# Substitutions in a minibinder against a PRC-barrel protein

A loop leucine, just past a glycine and a glutamate, marked the site on the target, a PRC-barrel domain-containing protein from Natrialbaceae. The rest of the site was rich in valines and consisted mostly of loops and strands.

Target sequence: MTVLASTLSNKPVMRSDGKDVGTVRNVTGNVTTGELESILVTPSNDSTFGFEQTDDGLLRIPVSLVESVDDYLMLEHRRQQNPSRQRV

Starting design, a helical minibinder of 92 residues: PSFSKAAKIIEKVAERVVRENVDEDEEIIEAMIRFVTFVIVAQYAELREAGIDLSEKEVEKLAEEKSKLIIKNLKKGGKSPFAIIKHFFGPN

All structures and effects on binding were computed rather than measured, and may be mistaken.

Round 1. The binder received F35Y in helix 2 and I84Y in helix 4. The starting design could not be placed reliably on the target, so neither original residue had assignable contacts. The pair was expected to reduce affinity and was dropped. The variant's placement was also uncertain, leaving no structural explanation.

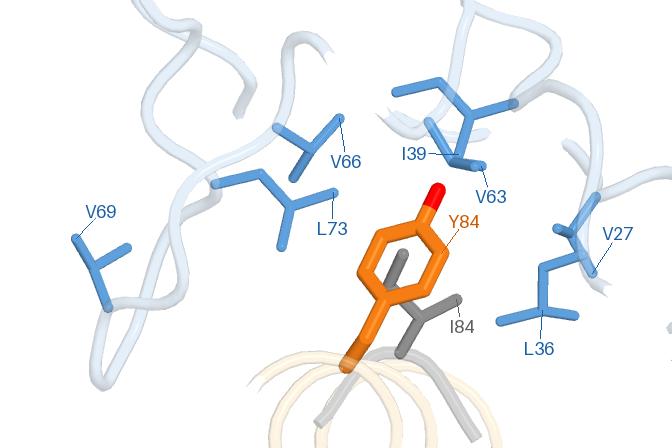
Binder substitution I84Y, with the old side chain in gray, the new one in orange, and target residues including V27, L36 and V66 in blue. Here and below, any dashes link polar atoms that lie close in one sampled model; the text follows the consensus of the predictions, so the two can differ.

Round 2. F35Y was made alone in the starting design, where the contacts of F35 were unknown. It was expected to enhance affinity greatly, and the variant became the working design. Y35 lay against target G34 and L36 and hydrogen-bonded to the G34 backbone. The added hydroxyl probably anchored the ring to this loop, where glycine leaves the main chain accessible. By comparison, I84Y appeared to have cancelled that benefit in round 1.

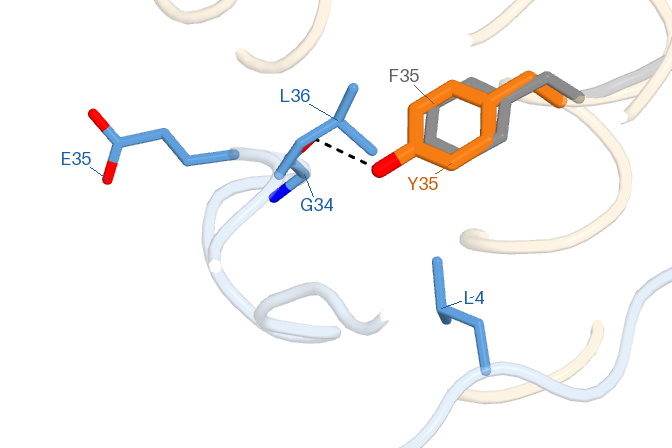
Binder substitution F35Y with target L4, G34, E35 and L36.

Round 3. F38E in helix 2 was paired with G77Q in helix 3. F38 had grazed target L4, and G77 had made no consistent contact. Both substitutions were kept, as together they were expected to enhance affinity. E38 only brushed target V3 and L4, whereas Q77 rested on target E35 and hydrogen-bonded to the L36 backbone. Binder A42 and S80 also gained contact with target V31 and V66, respectively. A further bond to the loop plausibly helped, although neither substitution was isolated.

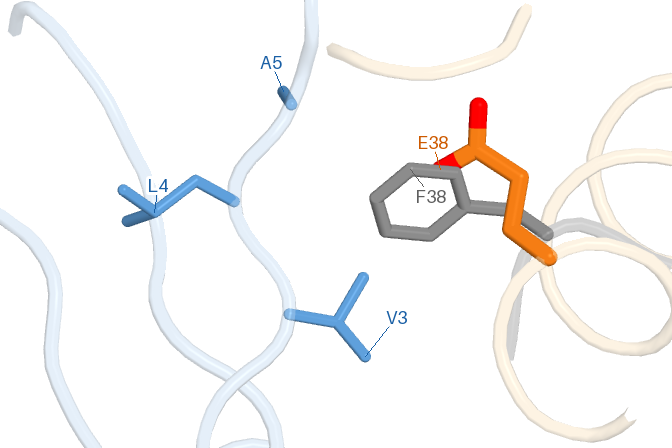
Binder substitution F38E with target V3, L4 and A5.

Round 4. Q43M in helix 2 came with S80H in helix 4. Q43 had lightly touched target V31, while S80 had lain against target V66 and bonded to its backbone. The combination was expected to reduce affinity and was set aside. M43 packed against V31, and H80 moved its contact and bond to target E67. Binder K66 lost its bonds to the target backbone at V31 and T32, and binder F88 lost target R25. These losses may have outweighed the new packing.

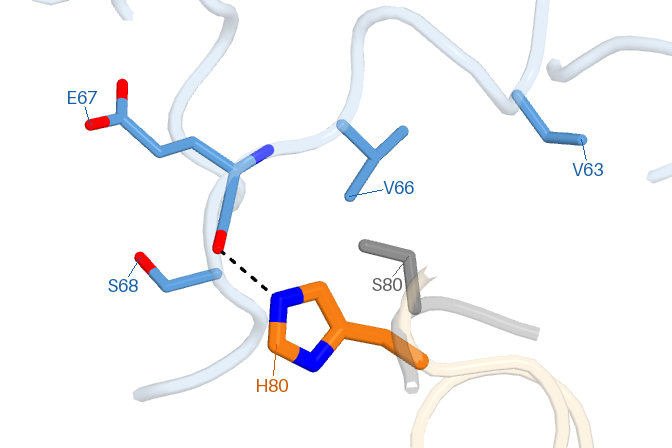
Binder substitution S80H with target V63, V66, E67 and S68.

Round 5. S80K alone replaced the serine that bonded to the backbone of target V66. Reduced affinity was predicted, so serine stayed. Like histidine, lysine shifted both its packing and its hydrogen bond to target E67, suggesting that a small side chain fitted better beside V66.

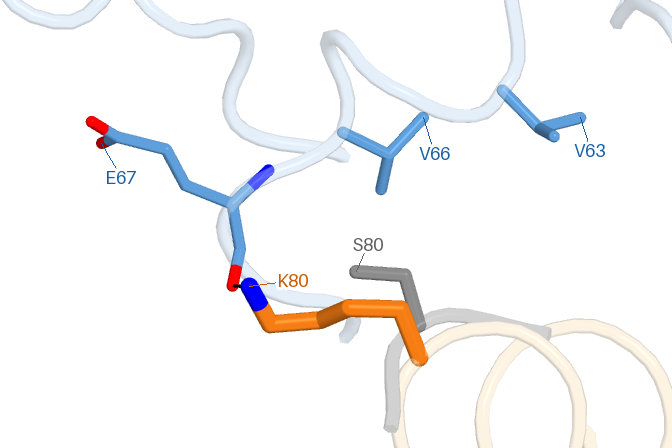
Binder substitution S80K with target V63, V66 and E67.

Round 6. K66N in helix 3 was combined with P81A in helix 4. K66 had bonded to the backbone of target V31 and T32, and P81 had rested on target L36. The pair was expected to enhance affinity and entered the working design. N66 merely skimmed T32, as A81 did L36, but binder Q43 gained a hydrogen bond to the V31 backbone. That bond or alanine's preference for helices may have helped, since the diminished direct contacts did not explain the gain.

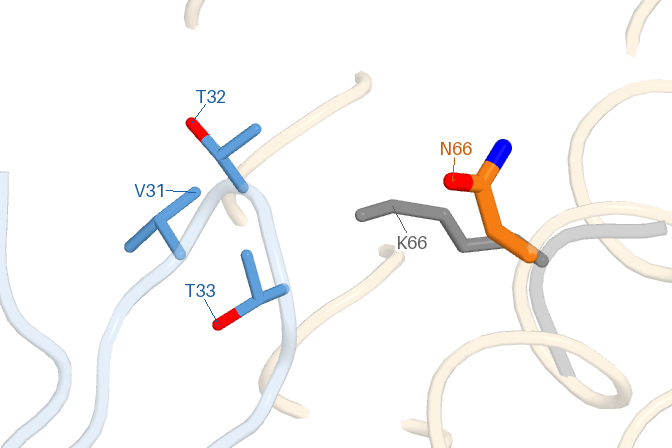
Binder substitution K66N with target V31, T32 and T33.

Round 7. Q43Y was introduced with F88V in helix 4. Q43 had packed against target V31 and bonded to its backbone, while F88 had spanned target A5, S9 and V24 through V27. A large reduction in affinity was expected, and neither was kept. Y43 touched target V31 and T32 without the bond. V88 retained packing only with N26 and V27, though its backbone bonded to target T7. Binder H87 rearranged its contacts, and binder A83 and I84 lost target V69 and V27, respectively. Removing the broad ring may have unsettled helix 4, but Q43Y could also have contributed.

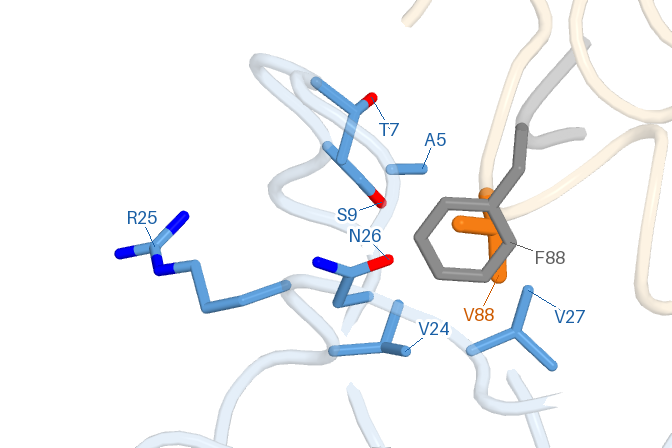
Binder substitution F88V with target A5, T7, S9 and V24 through V27.

Round 8. I84M and F88N altered neighboring turns of helix 4. I84 had sat among target V27, L36, V63 and V66, beside the patch covered by F88. This pair was expected to reduce affinity sharply and was discarded. M84 lost V27, while N88 reached only target N26 and V27, hydrogen-bonding to the former. Binder E46 and F89 lost target M1 and A5, respectively. The new polar bond apparently could not make up for the lost nonpolar packing.

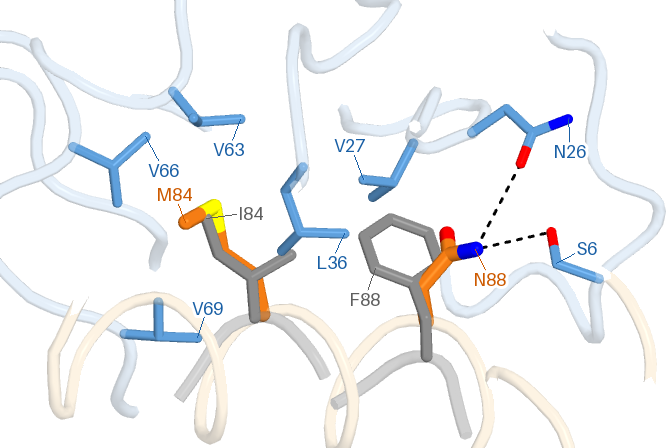
Binder substitutions F88N and I84M with target residues including N26, V27, L36 and V66.

Round 9. N73R changed a helix 3 residue that had bonded to the backbone of target T33 and touched E35. Predicted affinity was essentially unchanged, and asparagine was retained. Arginine preserved both interactions and added packing against T33. Either side chain seemed able to supply the bond, with no evident benefit from a positive charge near E35.

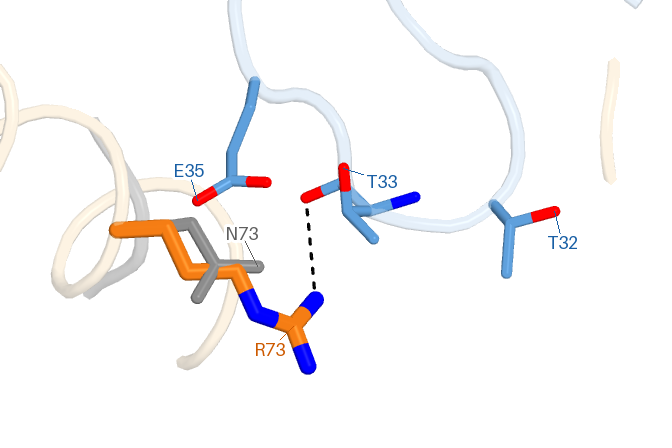
Binder substitution N73R with target T32, T33 and E35.

Round 10. Q43S shortened the residue bonded to target V31, and I84F enlarged the one lying among target V27, L36, V63 and V66. Together they were expected to reduce affinity greatly and were rejected. S43 lost the bond and scarcely reached V31. F84 added target I39, V69 and L73 but left V27, while binder H87 and F88 lost target V69 and R25, respectively. The ring may have displaced its neighbors, an effect inseparable here from the missing bond.

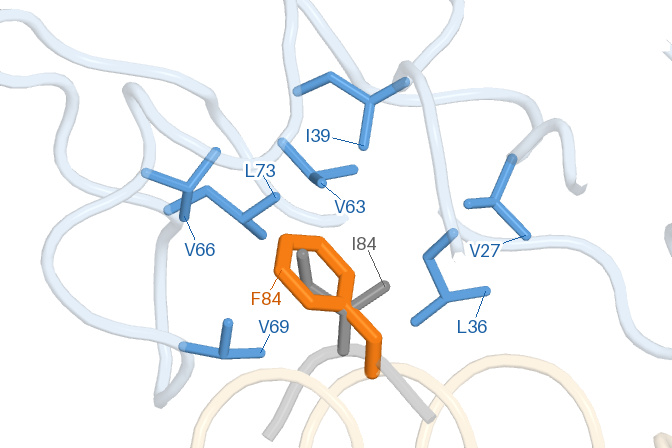
Binder substitution I84F with target residues including V27, L36, I39 and L73.

Round 11. S80W and A81M replaced small residues that by then only grazed target V66 and L36, respectively. Affinity was expected to fall steeply, so the working design stood. W80 bonded to the backbone of target E67 and lay against E67 and S68, while M81 met target L36 and V63. Binder H87 and F88 again lost target V69 and R25. As with histidine and lysine, bulk at position 80 moved contact toward E67, possibly at a cost to the seating of helix 4.

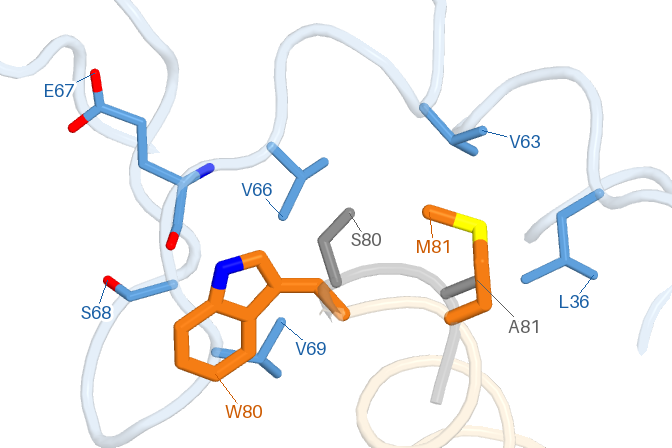
Binder substitutions S80W and A81M with target residues including L36, V63, E67 and S68.

Round 12. Q43W and Q77L replaced glutamines bonded to the target backbone at V31 and L36, respectively. They were expected to reduce affinity substantially and were not carried forward. W43 made only glancing contact with target V31 and T32. L77 packed against target L36 and V63, and binder L74 also reached L36. The added hydrophobic contact probably could not replace the lost hydrogen bonds.

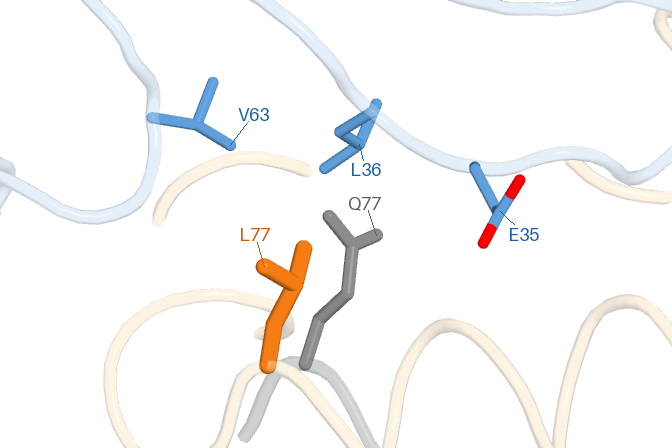
Binder substitution Q77L with target E35, L36 and V63.

Round 13. A83K and F88L were made in helix 4, where A83 had touched target V69 and F88 had covered target A5, S9 and V24 through V27. The prediction was a large loss of affinity, and both were dropped. K83 still met V69, but L88 held only V24 and V27. Binder F89 gained contact with V27 as I84 lost it. Like valine and asparagine, leucine seemed a poor substitute for the ring, although none was tested alone.

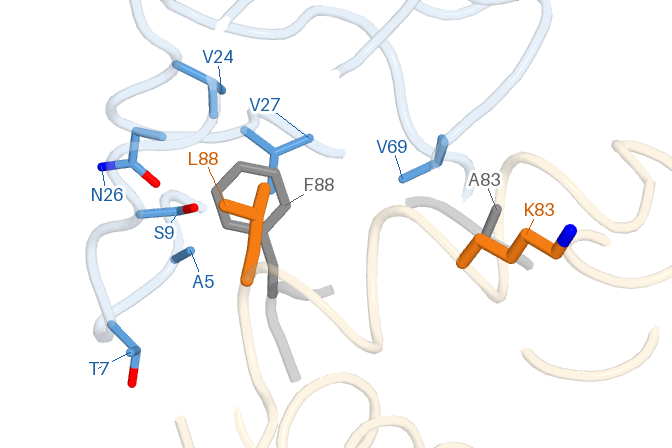
Binder substitutions F88L and A83K with target residues including V24, V27 and V69.

Round 14. E46M in helix 2 accompanied H87L in helix 4. E46 had touched target M1, while H87 had lain against target S9, K11 and V69 and hydrogen-bonded to S9. The pair was expected to reduce affinity and was not adopted. M46 contacted target M1 and V31, whereas L87 kept only K11. Either substitution could have caused the decline.

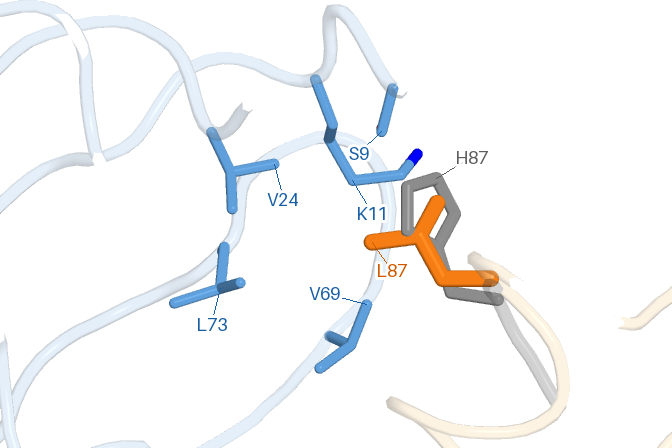
Binder substitution H87L with target residues including S9, K11 and V69.

Round 15. Q77H alone replaced the glutamine that rested on target E35 and L36 and bonded to the L36 backbone. Lower affinity was expected, so glutamine remained. H77 lost the bond and barely reached E35. Leucine had also lacked this bond, suggesting that the position called for the reach and polarity of a flexible amide.

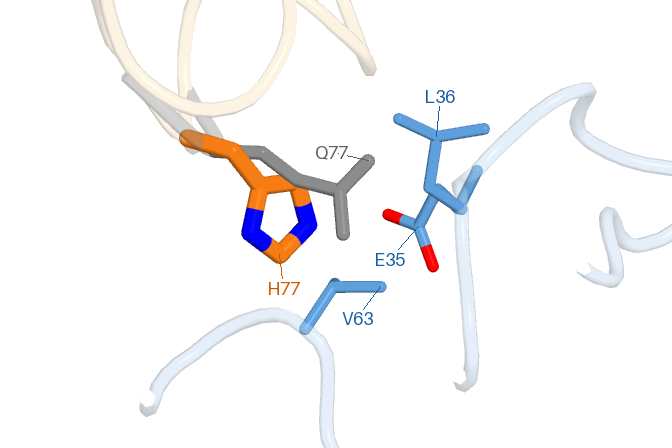
Binder substitution Q77H with target E35, L36 and V63.

Round 16. H87L was made by itself, replacing the histidine that bonded to target S9 and also touched K11 and V69. It was expected to leave affinity about the same, and histidine stayed. L87 packed against the same residues without the bond, which therefore seemed dispensable. The decline in round 14 thus probably arose from E46M or from the combination.

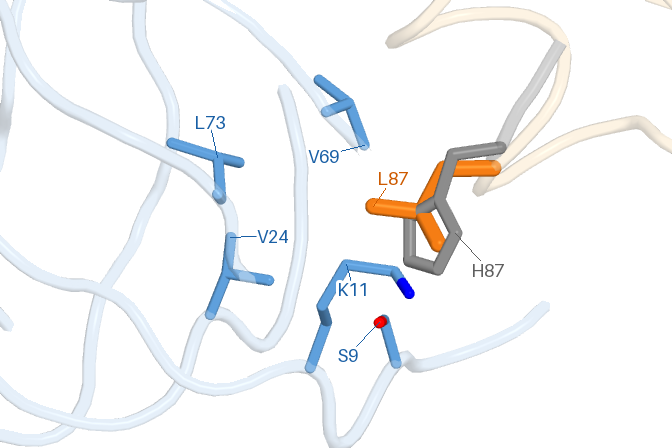
Binder substitution H87L with target S9, K11, V24, V69 and L73.

The best design overall was that of round 6, carrying F35Y, F38E, K66N, G77Q and P81A. It had a confidently modelled interface and was expected to bind far more strongly than the starting design.

Final sequence: PSFSKAAKIIEKVAERVVRENVDEDEEIIEAMIRYVTEVIVAQYAELREAGIDLSEKEVEKLAEENSKLIIKNLKKQGKSAFAIIKHFFGPN

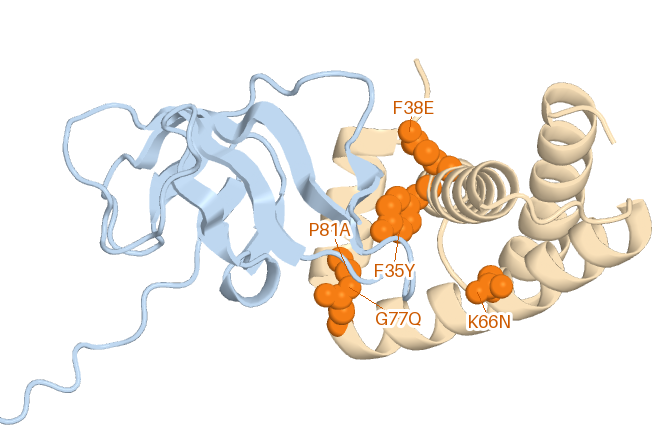
The final complex, with the target in pale blue, the binder in pale orange, and side chains that differ from the start as orange spheres.

Against this target, the predictions favored hydrogen bonds to the backbone of the V31 to L36 loop. These came from tyrosine at binder position 35, the clearest single gain, from glutamines at 43 and 77, and from asparagine or arginine at 73. On binder helix 4, they favored isoleucine at 84 against target L36 and the nearby valines, and phenylalanine at 88 across the target's V24 to V27 strand, with histidine or leucine acceptable at 87. The evidence for binder positions 43, 84 and 88 came from paired substitutions. The predictions argued against bulk at binder position 80, aromatic rings at 84, smaller side chains at 88, and trading the bonds to the loop for hydrophobic contact.